The starting design is an antibody Fv, a heavy and a light variable domain, set against a largely helical face of the CRISPR-associated endoribonuclease Cas2 from Clostridia incertae sedis. Every structure and every effect on binding described here is a computed estimate, and none has been measured.

Target sequence: MLLVVTYDVNTADPGGAQRLRQVAKLCERYGARVQNSVFEVMVDAAQLTVLKSELQRTMDPEKDSIRFYRLGNHYQNKIDTLGRSAKVEAGQPLIL

Starting design: VH: QVQLQESGPGLVAPSQSLSITCTVSGFSLTGYGINWVRQPPGKGLEWLGMIVLEDLILYNSALKSRLSISKDNSKSQVFLKMNSLHTDDTARYYCARGTGRSLDYWGQGTTVTVSS VL: DIVLTQSPASLSASVGETVTITCRASGNVDDVLAWYQQKQGKSPQLLVYYADNLADGVPSRFSGSGSGTQYSLKINSLQPDDFGSYYCQHADSGTVTFGGGTKLEIK

The two are predicted to dock like this:
Amino acid sequence: MLLVVTYDVNTADPGGAQRLRQVAKLCERYGARVQNSVFEVMVDAAQLTVLKSELQRTMDPEKDSIRFYRLGNHYQNKIDTLGRSAKVEAGQPLIL
Amino acid sequence: QVQLQESGPGLVAPSQSLSITCTVSGFSLTGYGINWVRQPPGKGLEWLGMIVLEDLILYNSALKSRLSISKDNSKSQVFLKMNSLHTDDTARYYCARGTGRSLDYWGQGTTVTVSS
Amino acid sequence: DIVLTQSPASLSASVGETVTITCRASGNVDDVLAWYQQKQGKSPQLLVYYADNLADGVPSRFSGSGSGTQYSLKINSLQPDDFGSYYCQHADSGTVTFGGGTKLEIK
């Protein structure tokens, strides 16, 4: 299933840029960085469990937040885009 | 105020089992991982394992066969169990909160002596 | 597994001096490196995380630096309260690893 993962972090805060870099590395195991702090990942239930746990180890829960939006298996009609084309390195294309 | 406090048996005989409880306050166990670290007298720090979410428990590979980590979120408690104790397991045992790939708050530790 | 080698193992210095402690990793740790202070008879306390970020409440005379496999903790203008042991630490997906420690003693 496809998830959209969003990461709220202030990269001007101490450690913020490093945390974002590590969050991006974790999400990019399963998908693509489509915006600075937004990822589209393709995971099954077991992979999602591992990803959530690794993200929790990486983030600062007092300064940061992460949201997971589950788009499911029929996600092509659920994503609209405007402006500059997103970076797409995942196995699934973005819909224009 | 984030606090962690270990409670353990003090003195344990060889070949027996060790059980230590980490009681936390000032944060929810559902949001944070808890690490176990020990320190033999006069020696350095040795990581034993961690529980991040109920679904991810990791152990030091050298000790994995003797370790069990669990938690009770409703009691704000994390548990360490170690079987088949040796005198070399004599150490001060800490629990510590994990965030940002580091350990930001530590308990005071509890000393466990393994002696006949 | 990543191995962390600290040097020196022990160090004597006077109040007011500046000291540097090093931590060498057996492979690239990508700035995922923390420093801890442990005073005699006390629990470790986090000083630095992600190589160069001070933990809350840590005096600015402490600083971390480095990249890749080579990292340092610098303590400017040593205070009496700074004597004790210092540890570096790395975490990856499978493990948390500590360095062997550096004992900082009063000269």
């Amino acid at each position: 299933m496809l998830l959209v993962v969003t990461y709220d972090v202030n990269t001007a805060d101490p450690g913020g840029a490093q945390r974002l870099r590590q969050v991006a590395k974790l999400c990019e195991r399963y998908g693509a960085r489509v915006q600075n702090s937004v990822f589209e990942v393709m995971v099954d239930a077991a992979q999602l469990t591992v990803l959530k746990s690794e993200l929790q180890r990486t983030m600062d829960p007092e300064k940061d937040s992460i949201r997971f939006y589950r788009l499911g298996n029929h996600y092509q009609n659920k994503i609209d885009t405007l402006g500059r084309s997103a970076k797409v390195e995942a196995g699934q294309p973005l819909i224009l | 105020q984030v606090q962690l406090q270990e409670s353990g048996p003090g003195l344990v005989a060889p070949s027996q089992s060790l059980s230590i409880t980490c009681t936390v306050s000032g944060f929810s166990l559902t949001g944070y991982g808890i690490n176990w670290v020990r320190q033999p007298p006069g020696k350095g720090l040795e990581w034993l394992g961690m529980i991040v979410l109920e679904d991810l428990i990791l152990y030091n590979s050298a000790l994995k066969s003797r370790l069990s980590i669990s938690k009770d979120n409703s009691k704000s408690q994390v548990f360490l169990k170690m079987n088949s104790l040796h005198t070399d397991d004599t150490a001060r045992y800490y629990c510590a909160r994990g965030t940002g790939r580091s350990l930001d708050y530590w308990g005071q530790g509890t000393t466990v002596t393994v002696s006949s | 597994d990543i191995v962390l080698t600290q040097s020196p193992a022990s160090l004597s210095a006077s109040v007011g001096e500046t000291v540097t402690i090093t931590c060498r990793a057996s492979g690239n740790v990508d700035d995922v490196l923390a420093w801890y202070q442990q005073k005699q008879g006390k629990s470790p306390q986090l000083l630095v995380y992600y190589a160069d970020n001070l933990a809350d409440g840590v005096p600015s005379r402490f600083s971390g630096s480095g990249s890749g496999t080579q990292y340092s903790l610098k303590i400017n203008s040593l205070q009496p309260d700074d004597f004790g042991s210092y540890y570096c630490q790395h975490a990856d997906s499978g493990t948390v690893t500590f360095g062997g420690g550096t004992k900082l003693e009063i000269k």

Residues are numbered sequentially along each chain, rather than by an antibody convention. Binder residues are labelled heavy or light, and the residues they contact belong to the target.

Heavy CDR-H2 lies along the target helix bearing Thr49, Ser53, Gln56 and Arg57. CDR-H3 meets the end of that helix, making backbone hydrogen bonds with Arg57 and Met59, while heavy Arg101 forms a salt bridge with Glu54. The light chain covers a second helix, where light Asp30 and Asp31 face the positive charges of Arg21 and Lys25 and light Tyr50 rests on Gln18 and Arg19. Each mutant is built on the running best, which at first is this design.

The first mutant combines heavy Val52Leu with light Tyr50His. The valine packs against Ser53, Gln56 and Arg57, and the tyrosine, besides covering Gln18 and Arg19, hydrogen-bonds to the backbone of Thr58. The pair is predicted to underperform the running best and is set aside. The leucine loses Gln56. The histidine stays on Gln18 and Arg19 and adds a backbone hydrogen bond to Gln18, but no longer reaches Thr58. A shorter ring may be unable to bridge the two helices, though either mutation could be responsible.

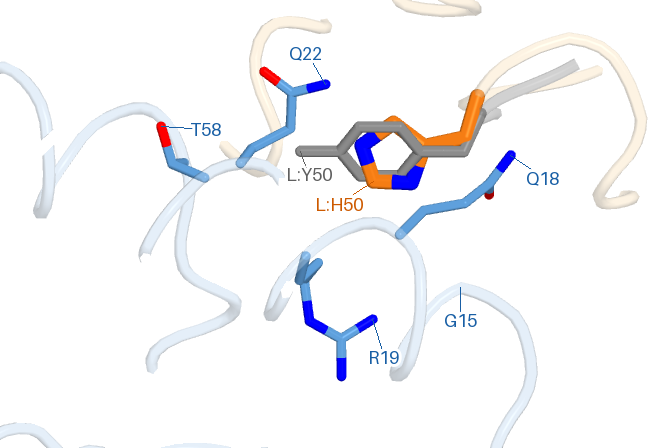
Light Tyr50His near target Gln18, Arg19 and Thr58, with the old side chain gray, the new one orange and the target's residues blue. Dashes in these pictures mark polar contacts in a single prediction; the description keeps to bonds found in a majority of the models.

The next mutant pairs heavy Arg97Leu with light Tyr50Leu. The arginine only grazes Glu62, while the tyrosine spans Gln18, Arg19 and Thr58. With both leucines present, the binder's hold is predicted to loosen greatly, and neither is kept. The complex cannot be placed with confidence, so there are no new contacts to interpret. Losing the tyrosine's ring and hydroxyl could matter, as could losing a charge at the base of CDR-H3.

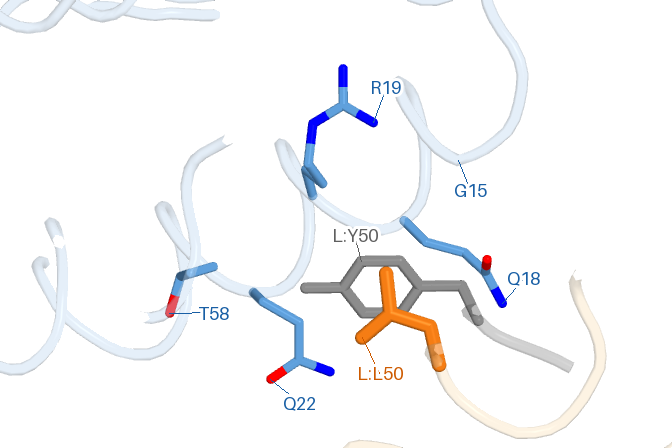
Light Tyr50Leu with target Gln18, Arg19, Gln22 and Thr58.

Heavy Gly100Thr adds a side chain to a residue whose backbone hydrogen-bonds to the backbones of Arg57 and Met59. Predicted binding strength is higher than for the running best, and the mutation is carried forward. The threonine preserves those bonds and packs against Asp60. Heavy Arg101 gains a hydrogen bond to the backbone of Glu54, and CDR-H2 exchanges some packing for a salt bridge from heavy Glu54 to target Lys52. A small branched side chain probably fills unused space and steadies the loop without disrupting its backbone pairing.

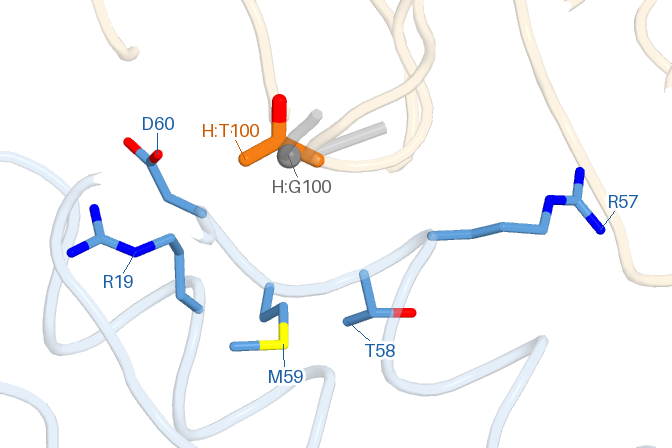
Heavy Gly100Thr with target Arg57, Thr58, Met59 and Asp60.

Light Tyr50Val comes with light Thr95Arg. The tyrosine now lies against Gln22 as well as Gln18 and Arg19, still bonding to Thr58, and the threonine just brushes Arg57. Edited in this way, the binder is expected to bind less strongly, so the running best stands. The valine contacts only Gln18, and the new arginine makes little contact, although it brings positive charge near Arg57. Every replacement of light Tyr50 so far accompanies a predicted loss, suggesting that its reach matters, but each has come with a second mutation.

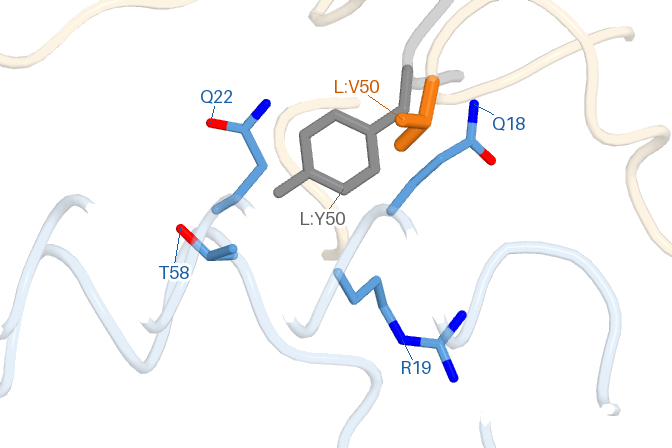
Light Tyr50Val with target Gln18, Arg19, Gln22 and Thr58.

Heavy Leu56Ile and heavy Gly98Asp alter a leucine that scarcely meets Ser53 and a glycine with no consistent target contact. Against the running best, they are predicted to give a better binder, and both are adopted. The isoleucine packs on Thr49 and Ser53, while the aspartate sits at the margin of Gln56 and Arg57. The gain could come from closer packing, from negative charge near Arg57, or from a less flexible CDR-H3. This mutant alone cannot separate them.

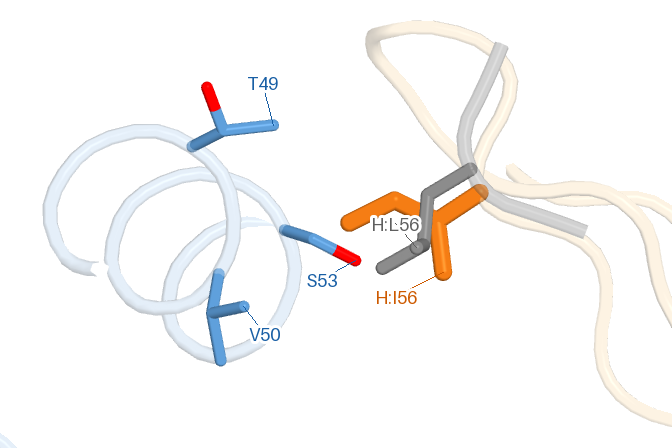
Heavy Leu56Ile with target Thr49, Val50 and Ser53.

Heavy Leu53Gly removes a side chain that rests against Gln56. The computed affinity roughly equals that of the running best, and the leucine stays. The glycine makes only glancing contact with Ser53 and Gln56, so the leucine's packing on this polar surface apparently contributes little.

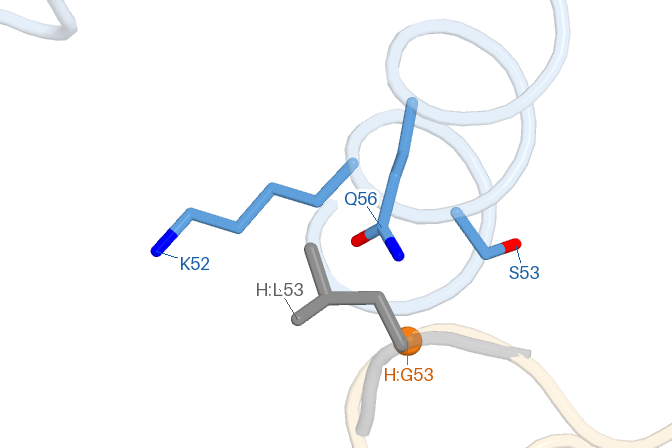
Heavy Leu53Gly with target Lys52, Ser53 and Gln56.

Heavy Thr100Pro is combined with light Thr95Pro. The heavy threonine pairs with the backbones of Arg57 and Met59 and touches Asp60, whereas the light one has no regular contact. In the predictions, this mutant falls short of the running best and is dropped. Heavy Pro100 packs on Arg19 but loses the backbone pairing, and light Pro95 stays clear of the target. The salt bridges from heavy Arg97 to Glu62 and heavy Arg101 to Glu54 also disappear, although heavy Asp98 gains one with Arg57. Proline has no amide hydrogen to donate and restricts the backbone, which plausibly disrupts CDR-H3. An indirect effect of the light proline remains possible.

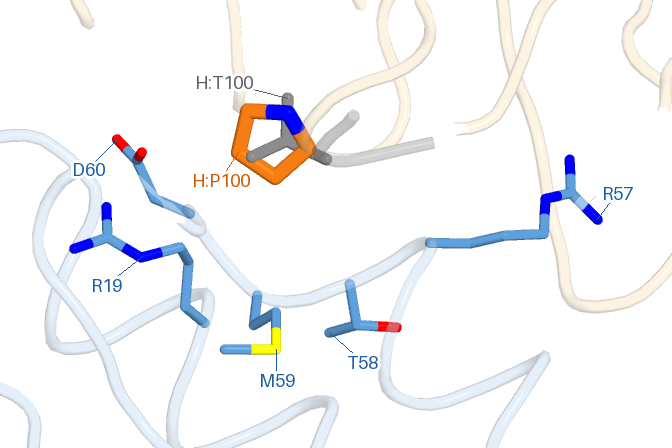
Heavy Thr100Pro with target Arg19, Arg57, Met59 and Asp60.

Heavy Thr99Ser and light Asn53Thr both change residues that hydrogen-bond to the target's backbone, at Met59 and Gly15 respectively. Provided both are present, the binder's hold is predicted to tighten, and this becomes the running best. Neither hydrogen bond survives. The serine lightly touches Arg57 and the Met59 to Pro61 stretch, while the threonine packs against Pro14 and Gly15. Its methyl group may suit that small nonpolar patch, but the contacts do not clearly explain the gain or assign it to either mutation.

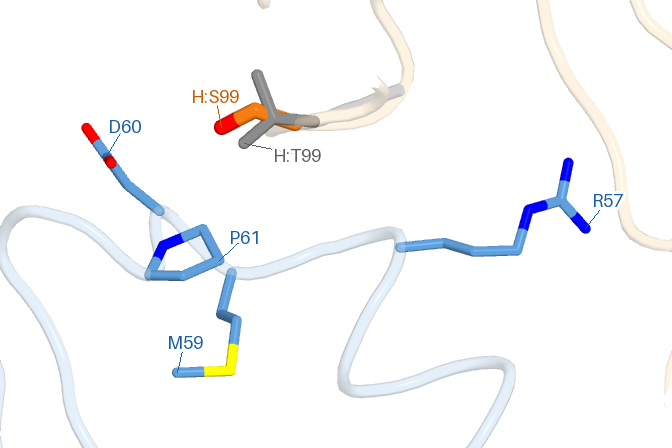
Heavy Thr99Ser with target Arg57, Met59, Asp60 and Pro61.

Heavy Ile56Leu restores the original residue in place of the isoleucine that packs on Thr49 and Ser53. Modelled binding strength seems level with the running best, which keeps its isoleucine. The leucine hardly reaches Ser53, and neighbouring residues give up packing there as heavy Gly31 and Leu53 gain backbone hydrogen bonds to Gln56. Since the reversal costs so little, heavy Gly98Asp becomes the likelier source of the earlier gain, although the background has since changed.

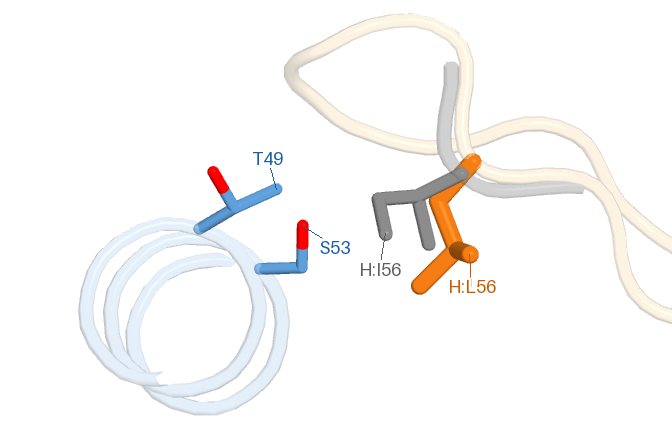
Heavy Ile56Leu with target Thr49 and Ser53.

Heavy Tyr32His and light Tyr49Trp exchange two aromatic residues. The heavy tyrosine lies on Pro61 and hydrogen-bonds to Glu62, and the light one, in the framework, hydrogen-bonds to Arg19. With these mutations the binder is expected to bind about as strongly, and they are not retained. The histidine keeps both partners, while the tryptophan trades the hydrogen bond for packing on Gly15 and Arg19. Light Asp56 loses its salt bridge to Lys63 as small contacts form elsewhere, so gains and losses may cancel.

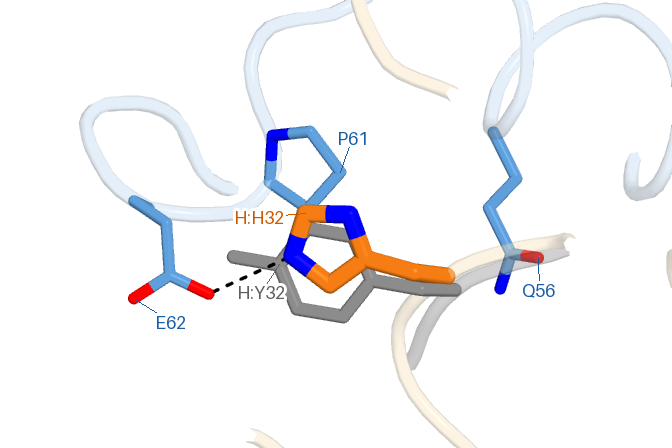
Heavy Tyr32His with target Gln56, Pro61 and Glu62.

Heavy Val52Asp puts a charge where the valine packs against Ser53 and Arg57. Against the running best, it is predicted to leave binding essentially unchanged, and the valine remains. The aspartate hydrogen-bonds to Ser53, and nearby contacts move toward Gln56 and Thr49. On this polar helix face, a hydrogen bond can apparently stand in for modest packing.

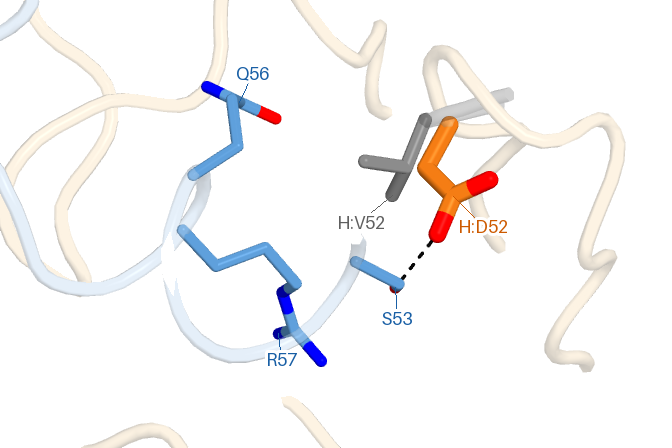
Heavy Val52Asp with target Ser53, Gln56 and Arg57.

Heavy Leu58Val and light Tyr49Arg replace a leucine on the fringe of Arg57 and the tyrosine bonded to Arg19. The predicted affinity about equals that of the running best, so neither is taken up. Neither new side chain holds a lasting contact, and heavy Thr100 loses its backbone bond to Met59 while other heavy residues gain contacts with Gln56 and Thr49. The light tyrosine's hydrogen bond again looks dispensable.

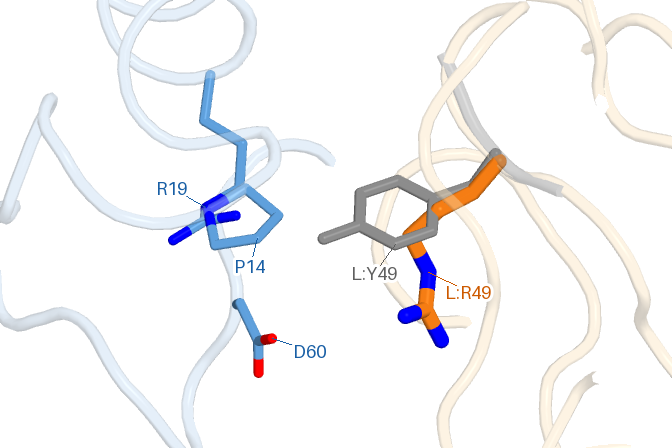
Light Tyr49Arg with target Pro14, Arg19 and Asp60.

Heavy Gly31Ala adds a methyl group to a residue that skims Gln56 and Pro61. It is computed to match the running best and is not carried forward. The backbones of heavy Ala31 and Thr30 hydrogen-bond to Gln56, while light Tyr49 lets go of Arg19. There seems to be room for the methyl group but little for it to do.

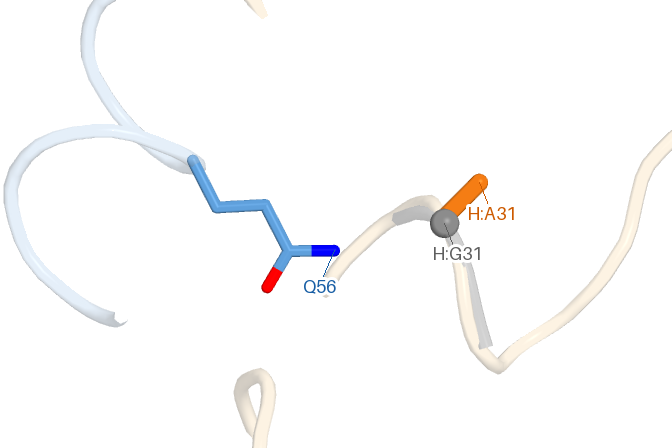
Heavy Gly31Ala with target Gln56.

Heavy Arg97Gln and light Asp30Ser each remove a charge. The arginine forms a salt bridge with Glu62, and the aspartate forms salt bridges with Arg21 and Lys25 along with backbone hydrogen bonds to Arg21 and Gln22. With both mutations, the predicted hold loosens sharply, and the mutant is discarded. The binder shifts on the target. The glutamine finds no stable partner, the serine has only a backbone hydrogen bond to Lys25, and heavy Tyr32 and Thr100 lose their bonds to Glu62 and Met59. These charge pairs probably help orient the binder. Both large predicted losses involve heavy Arg97, but it is never changed alone.

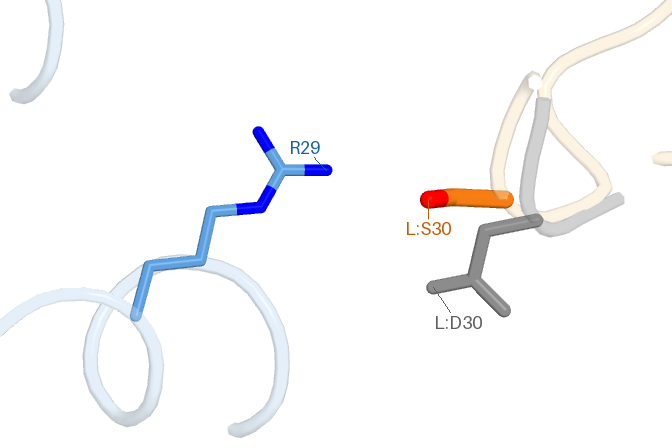
Light Asp30Ser with target Arg29, the old binder laid onto the new pose.

Heavy Leu58Tyr accompanies light Asp92Ser. The leucine is barely within reach of Arg57, to which the aspartate makes a backbone hydrogen bond. Predicted binding strength is about level with the running best, which is left as it is. The tyrosine makes no persistent contact, and the serine keeps the bond to Arg57. A bond made through the backbone presumably has little need of the aspartate's charge.

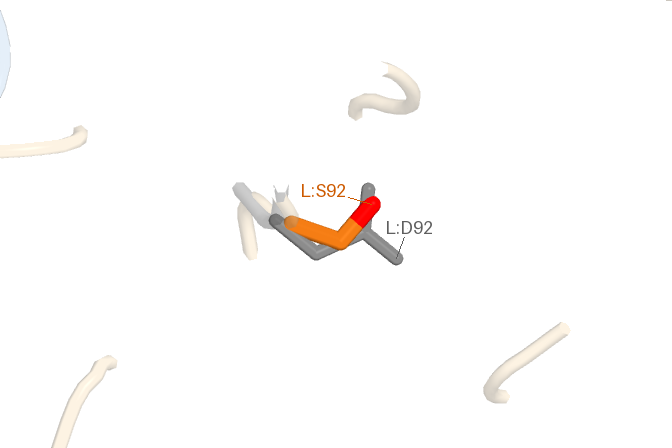
Light Asp92Ser, with no target residue close enough to be drawn.

Heavy Ile56Ser puts a small polar residue in place of the isoleucine lying on Thr49 and Ser53. So edited, the binder is expected to bind about as strongly as before, and the isoleucine is retained. The serine only brushes Ser53, while heavy Gly31 and Leu53 gain backbone hydrogen bonds to Gln56. With isoleucine, leucine and serine all comparable, this edge of CDR-H2 appears able to trade one weak contact for another.

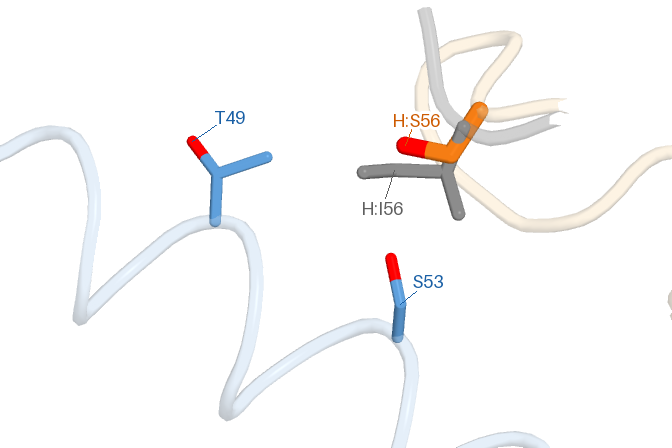
Heavy Ile56Ser with target Thr49 and Ser53.

The best design overall carries heavy Leu56Ile, Gly98Asp, Thr99Ser and Gly100Thr together with light Asn53Thr. It is predicted to bind far better than the starting design, and its interface is modelled with confidence.

Final design: VH: QVQLQESGPGLVAPSQSLSITCTVSGFSLTGYGINWVRQPPGKGLEWLGMIVLEDIILYNSALKSRLSISKDNSKSQVFLKMNSLHTDDTARYYCARDSTRSLDYWGQGTTVTVSS VL: DIVLTQSPASLSASVGETVTITCRASGNVDDVLAWYQQKQGKSPQLLVYYADTLADGVPSRFSGSGSGTQYSLKINSLQPDDFGSYYCQHADSGTVTFGGGTKLEIK

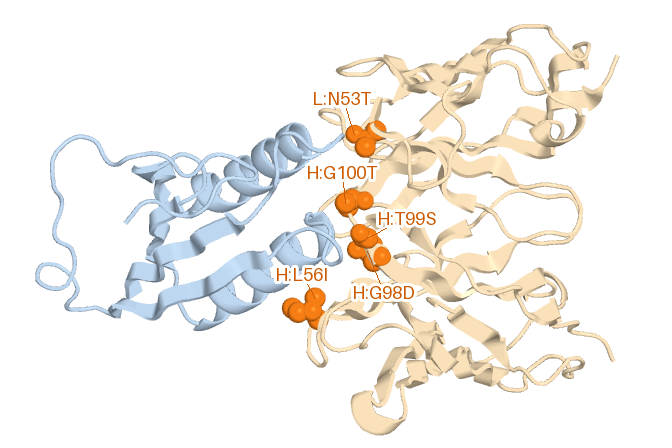
The whole final complex, with the target pale blue, the binder pale orange and the side chains that differ from the start shown as orange spheres.

The predictions favor a CDR-H3 that pairs with the target's backbone at Arg57 and Met59. Threonine at heavy 100, which keeps that pairing and packs on Asp60, is the only improvement isolated by a single mutation. Aspartate at heavy 98 probably helps, and serine at heavy 99 with threonine at light 53 is favored as a pair.

Around this centre, the predictions favor complementary charges: heavy Arg97 for Glu62, and light Asp30 for Arg21 and Lys25. Heavy Arg101 at Glu54 and light Asp31 at Arg21 fit the same pattern but are untested. Light 50 appears to need the long ring and hydroxyl of tyrosine to span Gln18, Arg19 and the Thr58 backbone. The changes to avoid, all inferred from paired mutations, are shortening that tyrosine, neutralizing heavy 97 or light 30, and placing proline at heavy 100. Heavy 31, 32, 53, 56 and 58 and light 49 and 92 tolerate the replacements tried, as heavy 52 tolerates aspartate, and none of these changes offers a clear predicted gain.